The binder covers a long stretch of a pentapeptide repeat-containing protein from Xenorhabdus, a surface of repeating strands and loops where hydrophobic side chains lie among polar and charged ones. The binder is an 85-residue helical miniprotein. All structures here are models, and every effect on binding is computed rather than measured.

Target sequence: MSALTANELADKIKQGGIIEKVSLQDISLAGLDLSGGIFRNVDFSGVDFSQAVIKETVFTECQIEGAVFNSVTLEQSVFEQCCLTRTTFNNSTLKDNVFTQSVLNNIRFAETKQNNIQFLSSSLQYADFSHSHLDRVTFIDSPMDHIKFSHNHFFLVTFFRLDLRKADFSASEFIRTVFFECDLRGQNYQKQSFKMCQFTHSRLEHVNFSHAILTNCNFKGAVLQDALLSNVNATQALFTDANLTRACCKDSLFEQAIFIGACLASADFRYSQFSMAIMHKVQAENAQFTGCDMPYADLSYANINNSDFRTARFMRTLFHRTQQIGTCFSDRHGILENDPELFAAEAWSMQHNKS

Starting binder: MSEKDIEDVDNMDLTEEEKEERKKNIRERLEVLAEAKKLIEKLNKATEKYVEEMEKAGKKDVDVNVEVQKKISEGFKKKVEKILQ

Here is the predicted structure of the unmutated complex.
Amino acid sequence: MSALTANELADKIKQGGIIEKVSLQDISLAGLDLSGGIFRNVDFSGVDFSQAVIKETVFTECQIEGAVFNSVTLEQSVFEQCCLTRTTFNNSTLKDNVFTQSVLNNIRFAETKQNNIQFLSSSLQYADFSHSHLDRVTFIDSPMDHIKFSHNHFFLVTFFRLDLRKADFSASEFIRTVFFECDLRGQNYQKQSFKMCQFTHSRLEHVNFSHAILTNCNFKGAVLQDALLSNVNATQALFTDANLTRACCKDSLFEQAIFIGACLASADFRYSQFSMAIMHKVQAENAQFTGCDMPYADLSYANINNSDFRTARFMRTLFHRTQQIGTCFSDRHGILENDPELFAAEAWSMQHNKS
Amino acid sequence: MSEKDIEDVDNMDLTEEEKEERKKNIRERLEVLAEAKKLIEKLNKATEKYVEEMEKAGKKDVDVNVEVQKKISEGFKKKVEKILQ
């Protein structure tokens, strides 16, 4: 096919024609409205789409390497089995798009606003999303070693079962963002903010959350062995069944946090606040709680054997059926244990609960 | 593009074979876009539901099946492949 002009391309799109098996390498489509296109096996290598408008368009099996989509509006479009290696989308607005079974390695999404974007089975190695706003973006089966997510705002973003150990999240903020069964070992989140985020069943060994905001975060089933959680605000955070073995959690706020069933063995909580924390059935052998403030905390059924509560303060703190062999205390005033009403309630519950 | 765009093909100065090919192309595009819209809606709802359920989970043990997101995305991939064969 001889050279297809930009006007001929636009006309063919309007007529419902498929653009297929052609090379448009290095041509300029800048500023054009390419909405409604169907592109199959097209070579867009090096094409300039700057400031184009692309809506309701399907790209399948296209080569898009090195193309430029800077300052574009890309909406309601699908890229299927495409190669977008080293493509740039800087300063672009993306809404309601799907990238599936595609190669997005070294793609540049810097300074983008992305809303309702799905990255499915699409490689994102070395991709750059820096200085972006991501809202309702999903990453599934999309490897992303060395991805740059720095200086980002994340809202309702989902990372589904991904290895994120080599991702750069520096200087980013997270709200209601999900890291489901992700590998985050050794990540440095010092001083960063995570509000209402989910880390359920994720690997967080050796993670550094020092000085972070973790309010209302969910760490259910997360592995936080040897993690650094000093000086954190984990108010109302959930650590149900989490493994905090040997974690350093000094000088931290755990007001109203829930640790039901967590492993806190040999963890260091010195000088932390546990006001109204629920710590049912925690395993906290050899843990340090020196200097903690624990009004209304509930350690019922916990194992605190050989732990250290010297200088801790208590006020109506429940130690109902708490194992405390070898546990050190300076003062036990304010601890409630051996409460006859709790024993009577247990007896009633056992008579009426057969499972 | 819409069903009107498909109807407009009948008014073009084309052979009947050319008209049917154009209609087929438009239908395929519309089908892919419809599946993408469904995917986006389903995954957004799944994410919002998951976040709601997990925000409540600290108060009780809740079994949340997150394999739903994977099944939805795989279904989309298969449907698009069939449409674009």

In the starting model, binder helix 2 runs across the repeats from target I18 to T200, and helix 3 returns alongside it. This design is the current lead until another outranks it. Swaps always refer to binder residues.

The first design combines A36V and E48D, and ranks far worse. No reliable binding pose emerges. In the lead, A36 grazes target V78 and V98, and E48 forms a salt bridge with target R136. Valine may crowd the former site, while the shorter aspartate may fall short of the arginine.

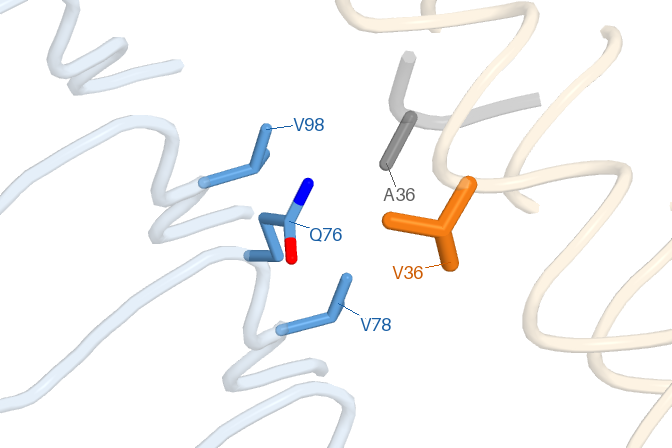
A36V beside target Q76, V78 and V98, with the old side chain gray, the new one orange and target residues blue. Throughout, dashed lines are the polar contacts of just the one model drawn; the description keeps to bonds found in a majority of the models.

Pairing A36V with D61E is predicted to be strongly deleterious. Again the binder cannot be placed with confidence. Loop residue D61 only brushes target K220, and glutamate keeps its charge. Suspicion therefore falls on the shared valine, a branched residue less suited to helices than alanine, although it is never tested alone.

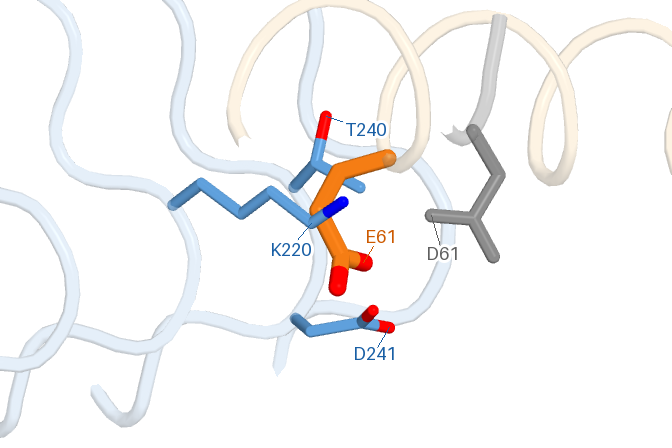
D61E, overlaid on the earlier pose, near target K220, T240 and D241.

With D61Y and F76R, predicted affinity decreases. F76 lies against target V98, T100 and L120, a largely nonpolar patch poorly suited to a charge. The binder shifts, leaving R76 in marginal contact with target R316 and L336. Y61 finds target I258 and I260, but the salt bridge from binder E28 to target R40 is lost.

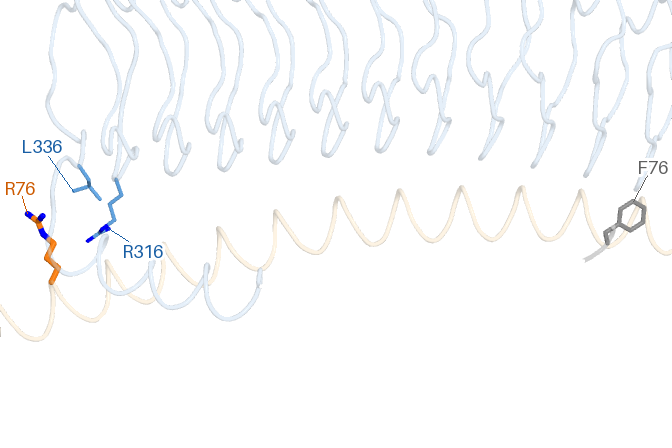
F76R near target R316 and L336, with the old binder superposed on the new pose.

The combination of L39V, L43V and E55D is predicted to be neutral. V39 gives up the leucine's contacts with target V98, Q118 and L120, and V43 retains only a light touch on target Q118. D55 preserves the salt bridge to target R176. The full reach of these leucines thus appears dispensable in this lead.

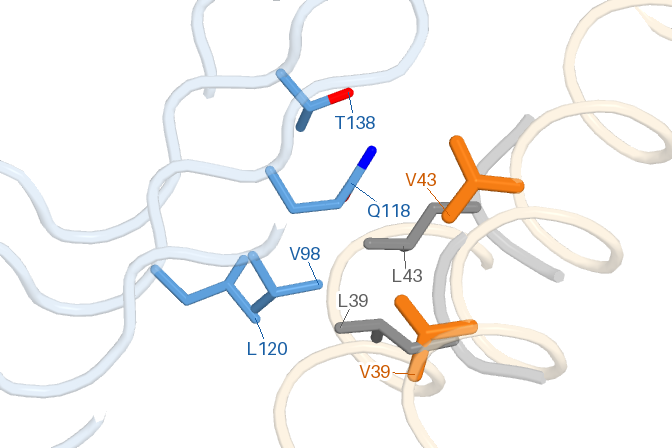
L39V and L43V with target V98, Q118, L120 and T138.

A design carrying R29Y, V51I, E55R and F76L ranks far worse. It yields no dependable pose, so explanations rest on the lead. There R29 hydrogen-bonds to the backbone of target G36 and E56, a pattern tyrosine is unlikely to reproduce. E55R sets a positive charge against target R176, which V51 also touches, and F76L shrinks a hydrophobic contact.

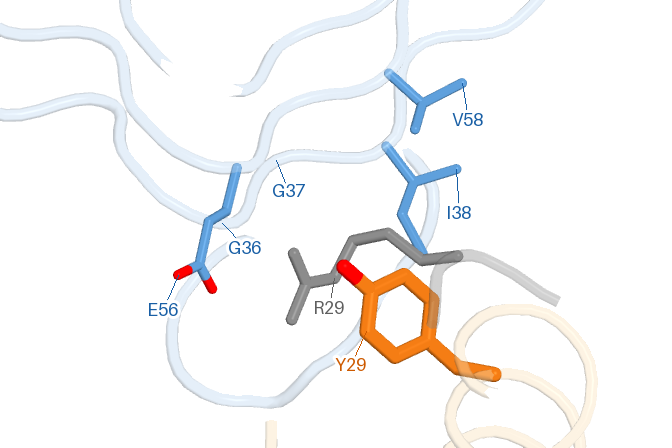
R29Y, overlaid on the earlier pose, with target G36, I38 and E56.

Predicted affinity falls sharply with V32N, E55Y and Q69V. The model settles on no convincing complex. V32 rests on target V58 and V78, where a polar amide would probably be a poor fit, and tyrosine at 55 cannot form the salt bridge to target R176. Q69 makes only glancing contact with target I140, T158 and F160.

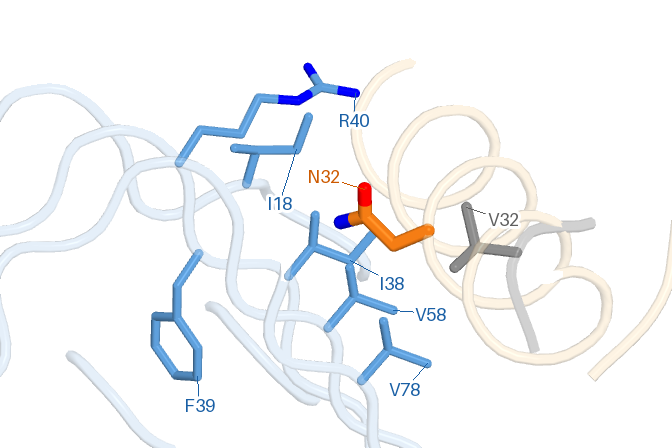
V32N, overlaid on the earlier pose, near target I38, V58 and V78.

Together, L33F, T47S, E48D and D61E are predicted to be highly deleterious. The binder's placement becomes uncertain, though each swap is chemically conservative. Phenylalanine may be too bulky where L33 meets target E56 and V58. Serine keeps the hydroxyl with which T47 can bond to target T158, while E48D again shortens the partner of target R136.

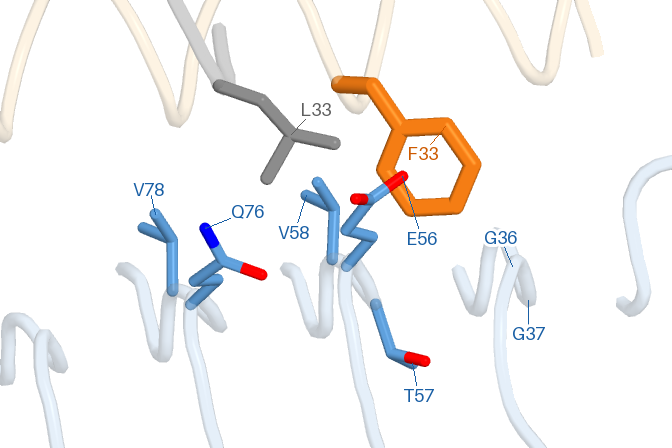
L33F, overlaid on the earlier pose, with target E56, V58 and Q76.

The design with R29Q, N44Y, G58L and V66F ranks far below the current lead. No trustworthy pose is found. Glutamine lacks the reach and charge of R29, and tyrosine probably disrupts the hydrogen bond from N44 to target N116. The other swaps add bulk, at 58 beside target L238 and I258 and at 66 against target F160 and F180. Any of them could be responsible.

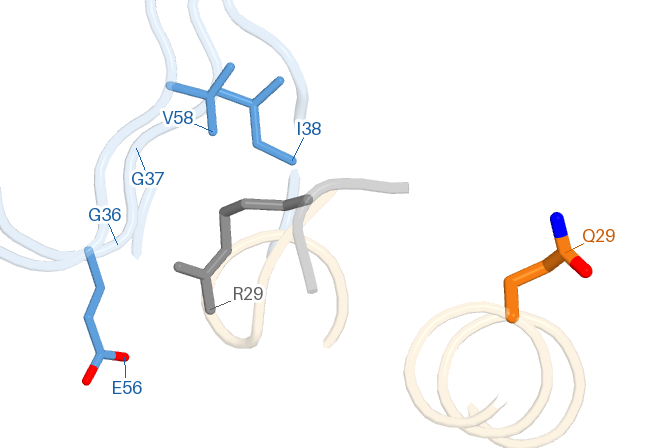
R29Q, overlaid on the earlier pose, with target G36, I38 and E56.

With Q69E and S73A, predicted affinity increases, and this design becomes the current lead. The contacts do not explain the gain: E69 skims target I140, T158 and F160 as glutamine does, and A73 replaces serine against target L120. Alanine may stabilize helix 3 and better suit its nonpolar neighbor.

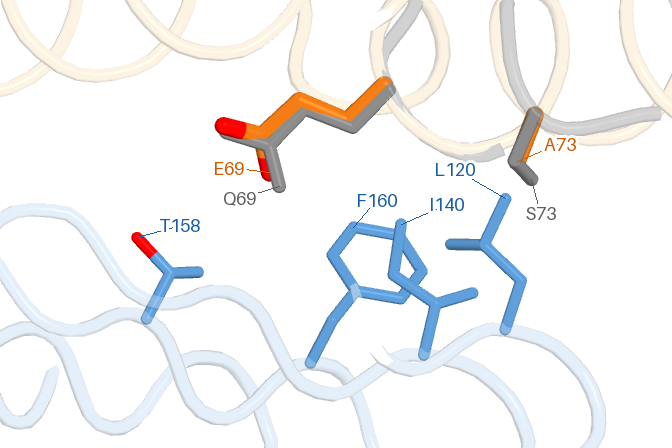
Q69E and S73A with target L120, I140, T158 and F160.

Adding A36S, L39P and K59E gives a design that ranks far worse. S36 sits against target V78, P39 keeps only target L120, and position 59 stays off the interface. Elsewhere, binder V32 and I40 lose target V78 and N116, respectively. Since valine is tolerated at 39, lost leucine contacts seem a less likely cause than a proline distorting the middle of helix 2.

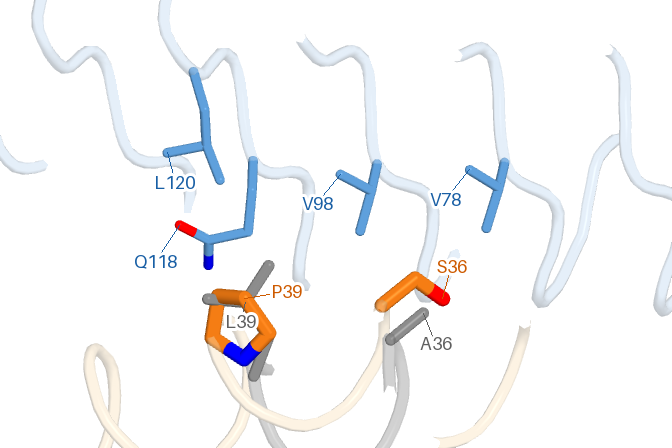
L39P and A36S with target V78, V98, Q118 and L120.

The swaps M12L, V62K and N65L are predicted to be strongly beneficial, and all enter the current lead. L12 touches target Q15 as methionine does. The larger change is in helix 3, where V62 only grazes target K220 and N65 has no stable partner, whereas K62 and L65 both reach target I258. Binder V66 now meets target T240 and I260, and E69 hydrogen-bonds to target N218. Leucine and the aliphatic stem of lysine plausibly anchor the helix on this hydrophobic patch, though their contributions cannot be separated.

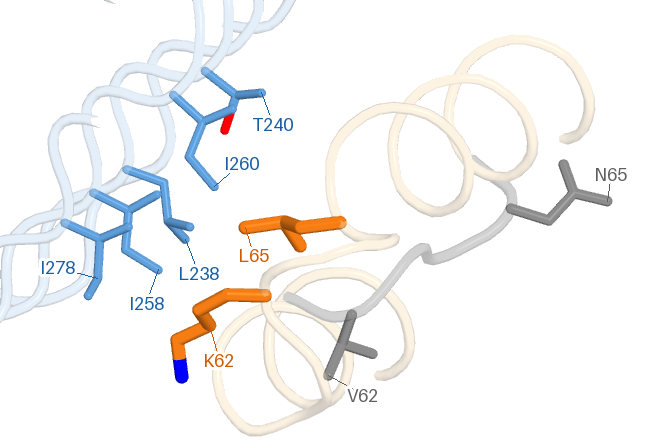
V62K and N65L near target L238, I258 and I260, with the old binder superposed on the new pose.

Y50W, A73L, K77R and V80G together lower predicted affinity greatly. W50 still covers target V178, F180 and Q198 but loses the tyrosine's hydrogen bond to target T200. Helix 3 by now lies differently than at the start, with K77 pairing with target E181 and V80 touching target F160. Both contacts vanish, as does that of binder L65 with target I258, suggesting that the helix loosens along its length.

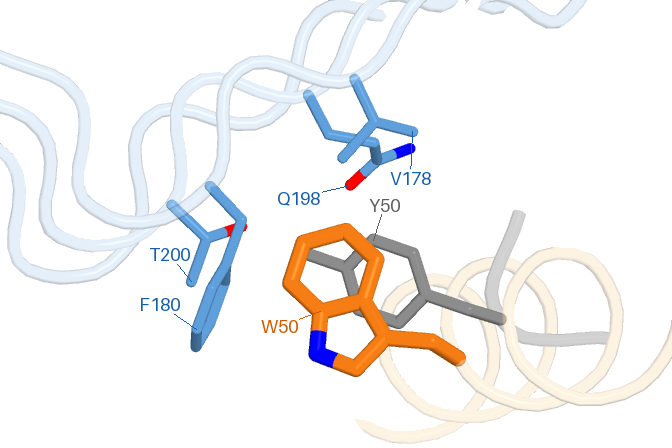
Y50W with target V178, F180, Q198 and T200.

A design with E69I and K70R ranks much worse. Isoleucine cannot make the hydrogen bonds that E69 forms with target N218 and T240, and it lands on target F160 as the pose shifts. Position 70 moves from the edge of target K220 to the vicinity of target R161, a like charge. Binder K62 and L65 both leave target I258, so the glutamate may help hold helix 3 in register.

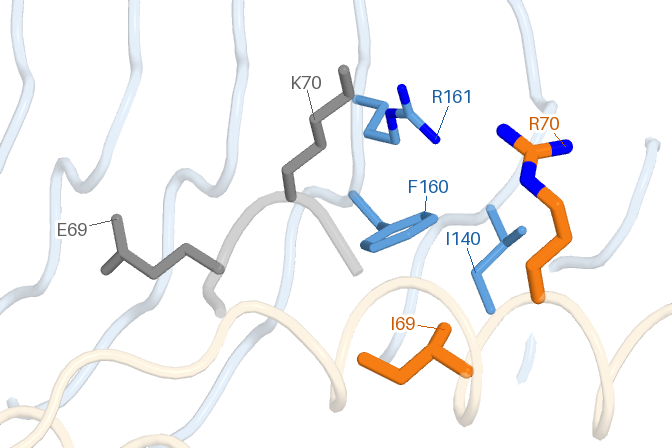
E69I and K70R near target I140, F160 and R161, with the old binder superposed on the new pose.

Predicted affinity rises with M1D, T47Q, K49T and V66P, which are carried into the current lead. Positions 1 and 49 make no lasting target contact. The longer Q47 keeps the hydrogen bond to target T158 and adds bonds to the backbone of target L156 and V157. P66 stays against target T240 and I260 and gains a backbone hydrogen bond to target K220; lying near the start of its helix may make this proline tolerable. Binder K62 trades target I258 for a salt bridge with target D298. No single swap can be credited.

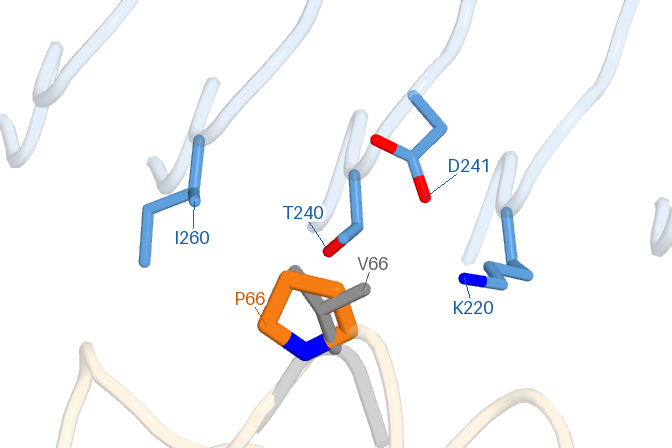
V66P with target K220, T240, D241 and I260.

The pair R22E and M54F is predicted to be severely deleterious. R22 hydrogen-bonds to the backbone of target Q15, where it can act as a donor and glutamate cannot; E22 binds the backbone of target I18 instead. F54 meets target N218 rather than the methionine's partner, target Q198. The binder shifts and loses the bonds from Q47 to target V157 and from E48 to target R136.

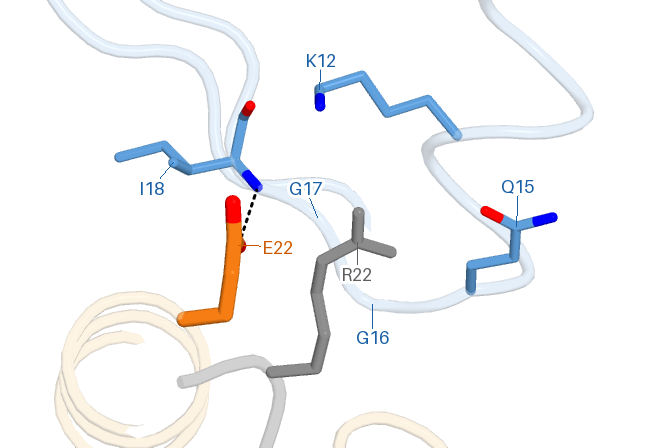
R22E with target Q15, G16, G17 and I18.

The best design overall carries M1D, M12L, T47Q, K49T, V62K, N65L, V66P, Q69E and S73A. It ranks far better than the start, and its modelled interface is confident.

Final binder: DSEKDIEDVDNLDLTEEEKEERKKNIRERLEVLAEAKKLIEKLNKAQETYVEEMEKAGKKDKDVLPEVEKKIAEGFKKKVEKILQ

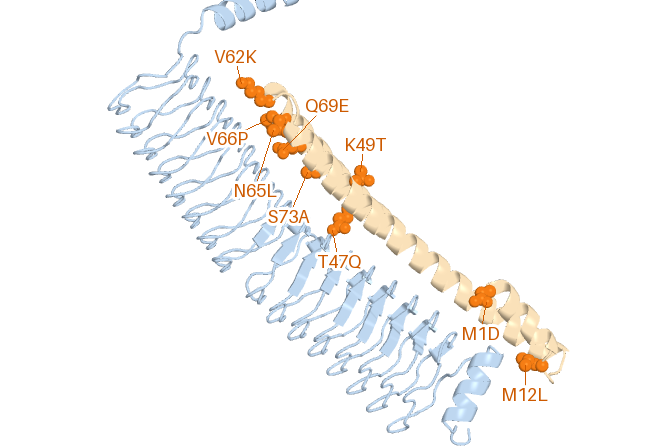
The final complex, with the target pale blue, the binder pale orange and side chains that differ from the start as orange spheres.

Because the swaps come in groups, preferences at single positions remain inferences. Along helix 2, the predictions favor arginines at 22 and 29 to bond with the target backbone, and aliphatic residues at 32, 33 and 40 to cover target V58, V78 and V98. Farther along, they favor N44, Q47 and Y50 as hydrogen-bond partners for target N116, T158 and T200, and acids at 48 and 55 opposite target R136 and R176.

On helix 3, they favor leucine at 65 and a compact nonpolar residue at 66 over target I258 and I260, glutamate at 69 for target N218 and T240, and lysines at 62 and 77 for target D298 and E181. Hydrophobic F76 and V80 cover target F160. The predictions argue against proline in the middle of helix 2, added bulk at 33, 36 or 73, shortening E48, polar or charged residues at 32 and 76, and charge reversal at 22 or 55.